The starting design is a nanobody aimed at the biotin carboxyl carrier protein subunit of an actinomycete acetyl-CoA carboxylase, and it has no reliably placed pose on that target. All structures and binding outcomes here are computed, not measured. Numbering runs sequentially along each chain, with no antibody scheme applied.

Target: MTAPMQGTVVKVAVEEGQQVSSGDLIAVLEAMKMENPVTAHKDGTITGLAVEPGAAVTQGTVLAEIKD

Starting nanobody: QVQLVESGGGSVQAGGSLRLSCAASGNTDSIKIMGWFRQGPGKEREGVASILTSDGSTYYTDSVKGRFTISQDNAKNTIYLQMNSLKPEDTAMYFCAGDSYDLSFRQLNRIWDYWGRGTQVTVSS

Backbone model:
Amino acid sequence: MTAPMQGTVVKVAVEEGQQVSSGDLIAVLEAMKMENPVTAHKDGTITGLAVEPGAAVTQGTVLAEIKD
Amino acid sequence: QVQLVESGGGSVQAGGSLRLSCAASGNTDSIKIMGWFRQGPGKEREGVASILTSDGSTYYTDSVKGRFTISQDNAKNTIYLQMNSLKPEDTAMYFCAGDSYDLSFRQLNRIWDYWGRGTQVTVSS
Repeated sequence: MTAPMQGTVVKVAVEEGQQVSSGDLIAVLEAMKMENPVTAHKDGTITGLAVEPGAAVTQGTVLAEIKD
Repeated sequence: QVQLVESGGGSVQAGGSLRLSCAASGNTDSIKIMGWFRQGPGKEREGVASILTSDGSTYYTDSVKGRFTISQDNAKNTIYLQMNSLKPEDTAMYFCAGDSYDLSFRQLNRIWDYWGRGTQVTVSS
């Protein structure tokens, strides 16, 4: 799961090791005065959670991995 | 800042009913969803129910469907949990929670922005 654009992480909605389903909220980014939700693309387990609220990211920055 | 205060907890016999309340204060316009969680003795905290503040849509975990009802009174910035047909396994500390993002409000298993201190519910056999 990667950041779709440059921005600031304003919410992280999951924890390391948490089970998620496709469509579940992972994080919210603020870019250009807009909040951009990042949702899970598949079911799985959150691994390598790499961001916290306040973090600056660029397009392609890894936010977390989803392991089957 | 947002503050959530639960009330209505207590002890009841199995089969009984209780109604919990959670009053929100502070910057309540930021709250898009509210919900109830519980943590029983020796268990992980689990989601019970959620409600969208905008239209009153509700979601329930399977173990409480048909027995519990979440509702809201937006004029008082308050949500309720009507708990009927209580069982000993419903014994838990019940927490009110709120969040600024309404996406996936059926995703009870997520990190919520605001939490109350909890109110104890004890169901004896």

## Mutant 1

I111->M is predicted to loosen the grip on the target. This swaps a branched hydrophobic side chain in the binder's CDR3 loop for a more flexible one. Neither version docks convincingly, so contacts cannot explain the drop.

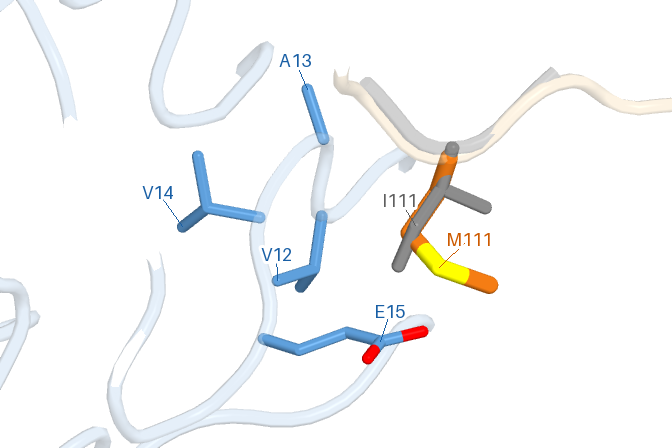
I111->M beside target V12, A13, V14 and E15, with the old side chain gray, the new one orange and target residues blue. Only one of the repeated predictions is pictured each time, with dashes for its possible hydrogen bonds; the discussion ignores those that don't recur across predictions.

## Mutant 2

N109->G with D113->E comes out as destabilizing for modelled binding. Glycine frees the CDR3 backbone and glutamate lengthens an acidic side chain, but the placement stays uncertain and neither can be singled out.

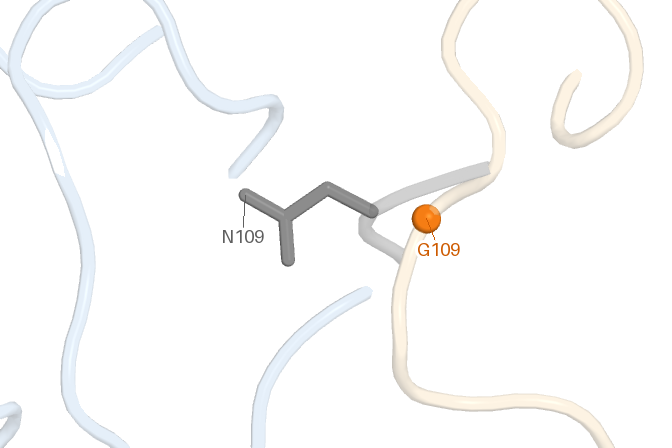
N109->G, with the old binder laid onto the new pose and no target residue close enough to draw.

## Mutant 3

Incorporating D113->H is expected to reduce affinity. CDR3 loses a negative charge and gains a ring, with no dependable contacts before or after.

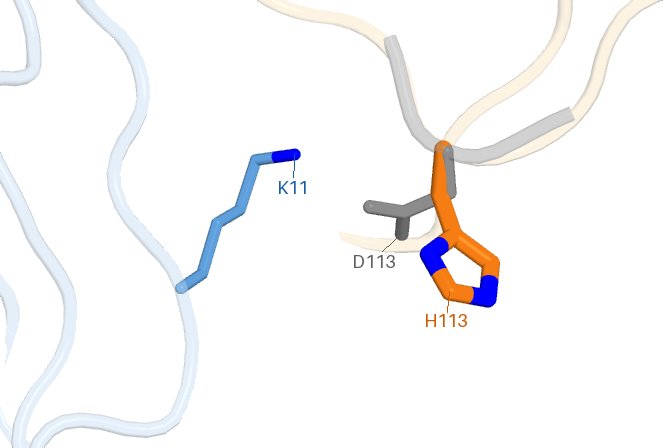
D113->H with target K11.

## Mutant 4

With S104->G and Q107->N, predicted binding is weaker than the incumbent's. Both changes trim polar CDR3 side chains, and the binder remains unsettled.

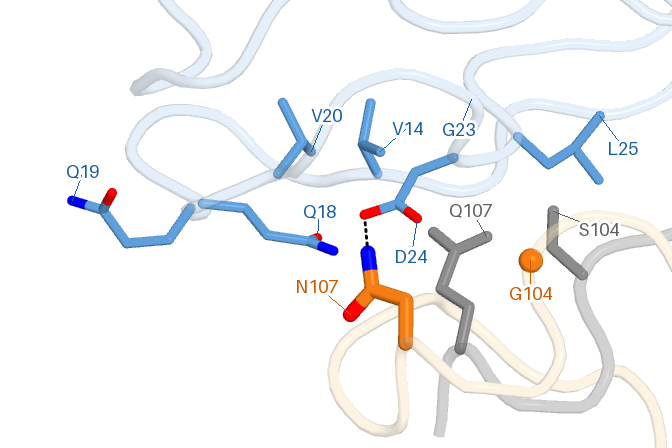
S104->G and Q107->N with target Q18, G23, D24 and L25.

## Mutant 5

A binder carrying W112->Q is expected to underperform the incumbent. Removing a large aromatic could disturb CDR3's own packing, though without a trustworthy pose that is a guess.

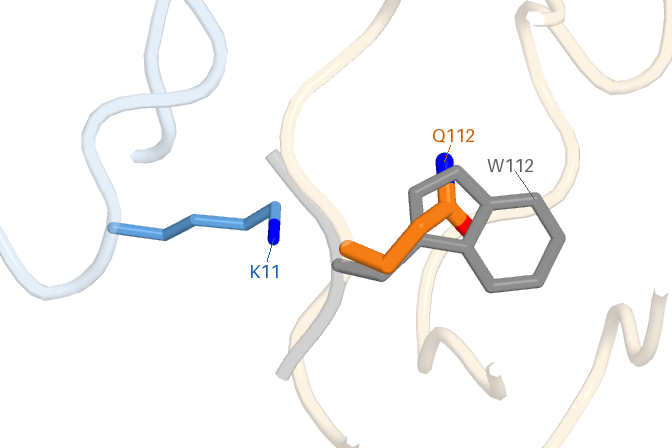
W112->Q with target K11.

## Mutant 6

Y101->N slackens the modelled grip. A small amide offers much less packing surface than this CDR3 tyrosine, but neither has an identifiable partner.

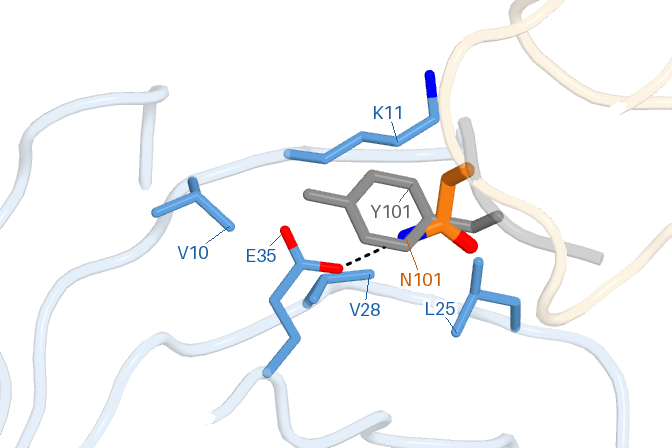
Y101->N with target K11, L25, V28 and E35.

## Mutant 7

For Y101->K plus I111->W, the computed verdict is destabilizing. CDR3 gains charge at one position and bulk at another, and the docking is too uncertain to separate their effects.

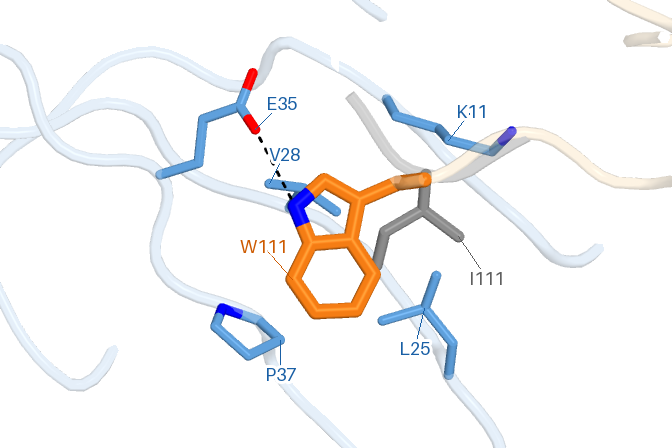
I111->W near target K11, L25, V28, E35 and P37, with the old binder laid onto the new pose.

## Mutant 8

Introducing S104->R and N109->Q lowers predicted affinity. The longer polar side chains give CDR3 more reach but no definite placement. The starting design is still the incumbent.

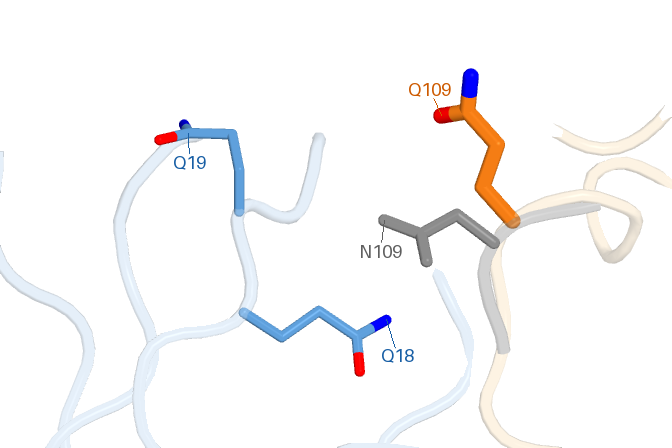
N109->Q with target Q18 and Q19.

## Mutant 9

S57->R improves predicted binding, and this mutant becomes the incumbent. R57, in CDR2, makes no persistent contact with the target, so the gain has no direct contact explanation.

There is now a usable pose, however, held by CDR3. Binder D99 and D113 form salt bridges with target K11, while Y101 and L103 lie against strand residues including V28 and P37.

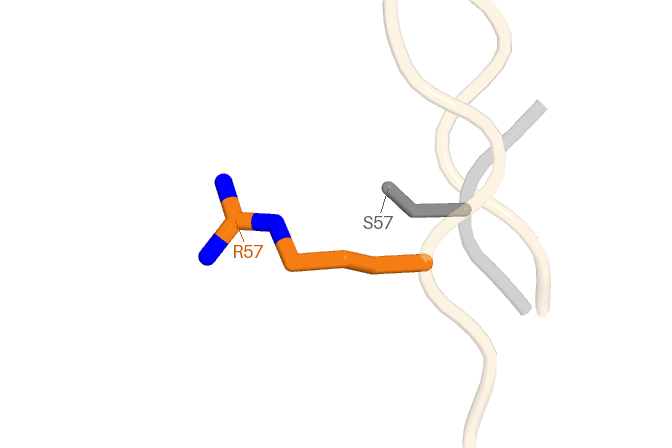
S57->R, with no target residue near enough to draw.

## Mutant 10

With N109->S and W112->Q added, the binder is expected to fall far behind the incumbent. N109 has a backbone hydrogen bond to target Q18, and W112 only grazes K11. The mutant has no reliable pose. These residues may help shape the loop, but their effects are not separable.

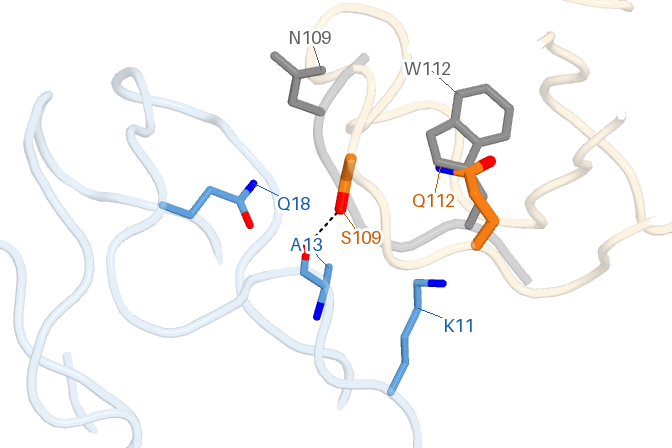
N109->S and W112->Q with target K11, A13 and Q18.

## Mutant 11

Y101->H weakens the predicted hold. The tyrosine rests against target K11, L25, V28 and E35 and hydrogen-bonds to E35, whereas the histidine mutant cannot be placed with confidence. A smaller, more polar ring probably covers this partly hydrophobic patch poorly, which fits the earlier asparagine result too.

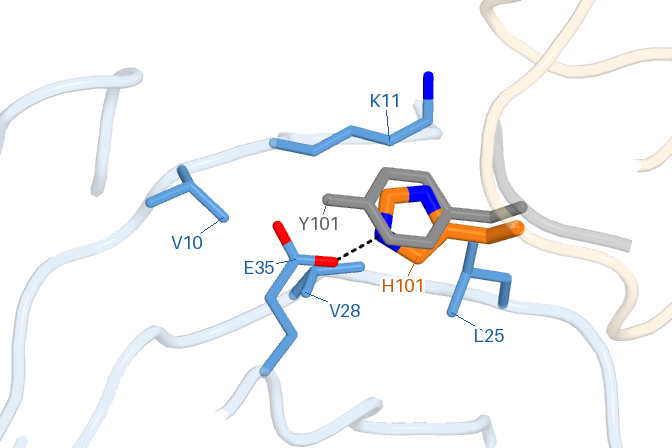
Y101->H with target K11, L25, V28 and E35.

## Mutant 12

I111->E is strongly destabilizing for modelled binding. I111 makes backbone hydrogen bonds to target K11 and A13 and nestles against A13, V14 and E15. With glutamate the pose becomes uncertain. An acid plausibly suits neither the nonpolar surface nor nearby E15. Methionine also lost ground earlier, so shape probably matters as well.

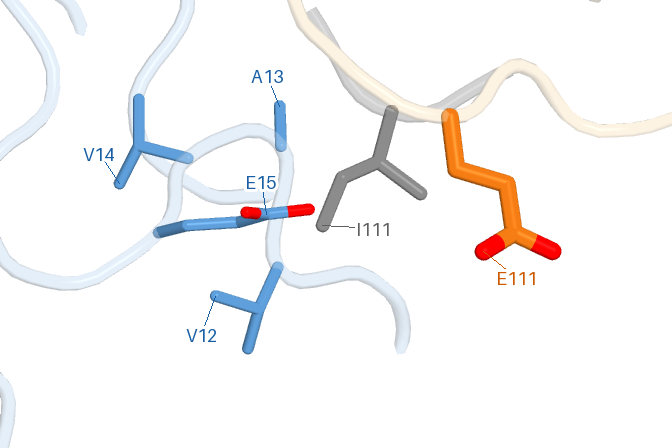
I111->E with target V12, A13, V14 and E15.

## Mutant 13

Incorporating L103->F and Q107->D should reduce affinity, according to the prediction. In the incumbent, L103 touches target P37, while Q107 lies against D24 and L25 and hydrogen-bonds to the L25 backbone. The mutant loses that defined placement. Aspartate could be repelled by D24 and cannot donate a side-chain hydrogen bond, but this pair does not isolate it.

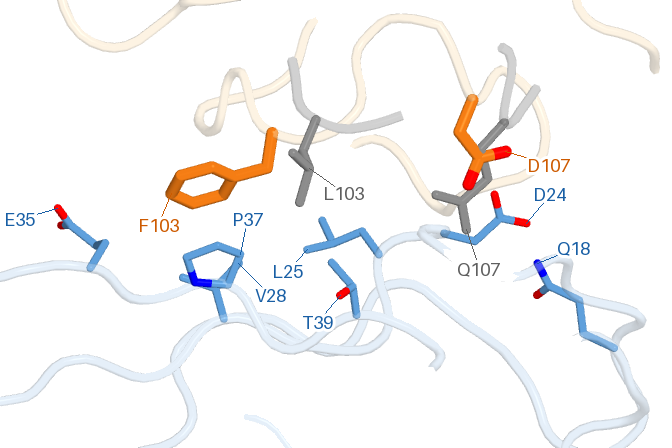
L103->F and Q107->D with target D24, L25, V28 and P37.

## Mutant 14

Y101->W with R110->D leaves predicted binding much weaker, and no clear pose survives. Tryptophan may fit poorly where tyrosine meets target K11, L25, V28 and E35. Aspartate reverses the charge of a residue resting on target A13. Either could be responsible.

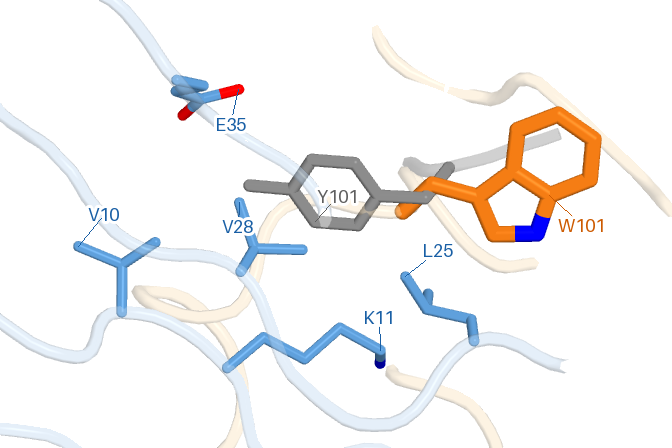
Y101->W with target K11, L25, V28 and E35, the mutant laid onto the earlier design's pose.

## Mutant 15

A binder with R110->T and D113->E is predicted to trail the incumbent badly. R110's contact with target A13 and D113's salt bridge to K11 give way to uncertain docking. Glutamate keeps the charge, so the cause may be salt-bridge geometry, the missing arginine, or both.

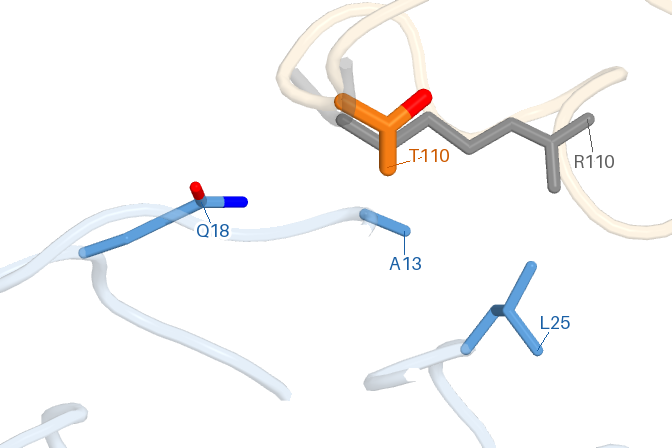
R110->T with target A13, Q18 and L25.

## Mutant 16

Q107->K and N109->R loosen the modelled grip sharply. Long, positive side chains replace the amide residues that meet target D24, L25 and Q18, and the pose is no longer dependable. Lysine near D24 looks attractive on paper, but any benefit fails to show in this pair.

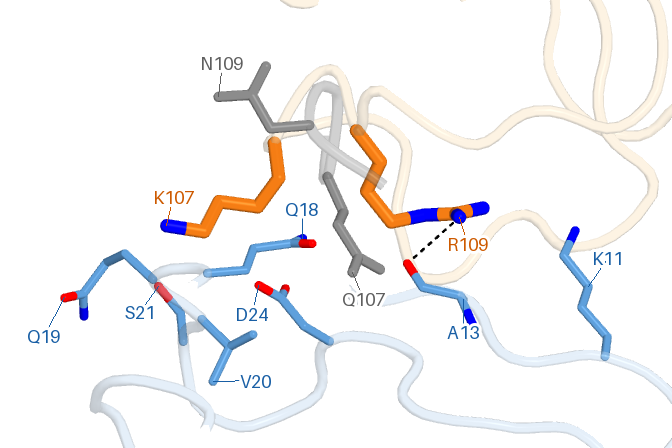
Q107->K and N109->R with target Q18, Q19 and D24.

## Mutant 17

D99->E with L103->F is strongly stabilizing for predicted binding, and both changes carry forward. E99 keeps the salt bridge to target K11 and now packs against it too. F103 extends leucine's contact with P37 to L25 and V28, as a broad ring can on a hydrophobic surface.

The gain comes despite losing Y101's hydrogen bond to E35 and S104's contact with D24. Neither change is tested alone, though F103's presence here makes D107 the likelier problem in mutant 13.

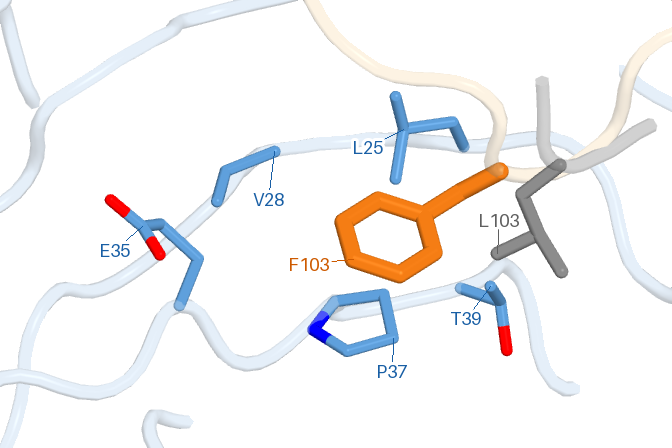
L103->F with target L25, V28, E35 and P37.

## Mutant 18

Incorporating S100->R and F105->W boosts predicted affinity, and both are kept. S100 has no lasting target contact, whereas R100 reaches the backbone of target V10 with a hydrogen bond, at the price of sitting near the like-charged K11. Position 105 makes no consistent contact with either ring, and binder S104 regains its contact with D24. The new hydrogen bond is a plausible contributor, but an indirect effect of W105 is possible.

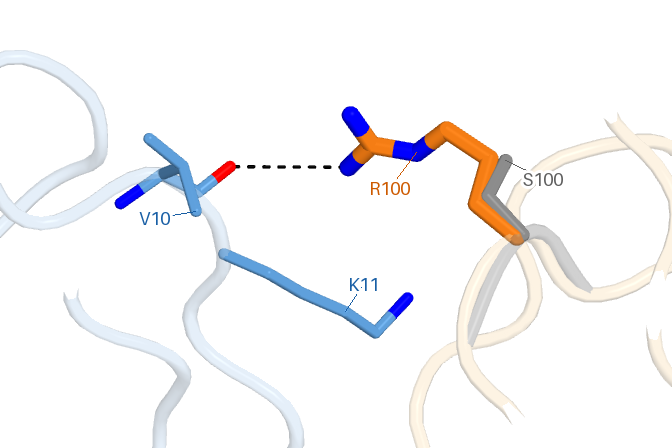
S100->R with target V10 and K11.

## What the target wants

The best design combines S57->R, D99->E, S100->R, L103->F and F105->W. It has a confident modelled interface and is predicted to bind far better than the start.

Final nanobody: QVQLVESGGGSVQAGGSLRLSCAASGNTDSIKIMGWFRQGPGKEREGVASILTSDGRTYYTDSVKGRFTISQDNAKNTIYLQMNSLKPEDTAMYFCAGERYDFSWRQLNRIWDYWGRGTQVTVSS

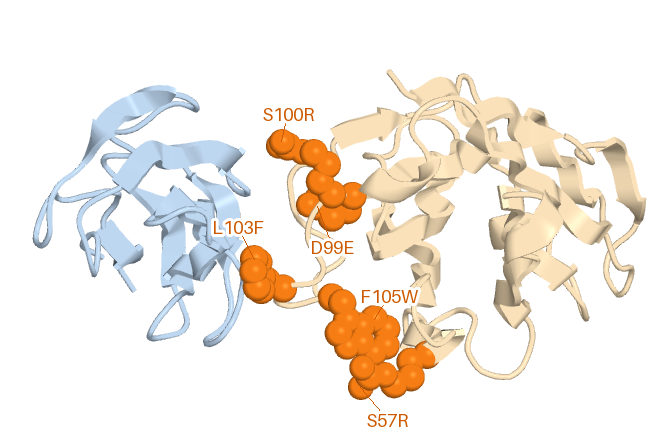
The final complex, with the target pale blue, the binder pale orange and side chains that differ from the start as orange spheres.

The predictions favor an interface carried by CDR3. Target K11 takes two acidic partners, binder E99 and D113, while R100 bonds to the neighboring V10 backbone. The surface formed by target L25, V28, E35 and P37 suits aromatics, specifically Y101 and F103.

Along the target's G23 to L25 loop, the favored residues are neutral and polar, with binder S104 and Q107 hydrogen-bonding to its backbone. Binder N109 meets target Q18, and the branched, hydrophobic I111 covers A13 to E15 while making backbone hydrogen bonds. R57 is worth keeping although it has no steady contact.

The predictions argue against smaller polar residues at binder position 101, and against an acid or methionine at 111. Charges at 107 and replacements at 109 or 110 also look risky, though that evidence comes only from paired changes.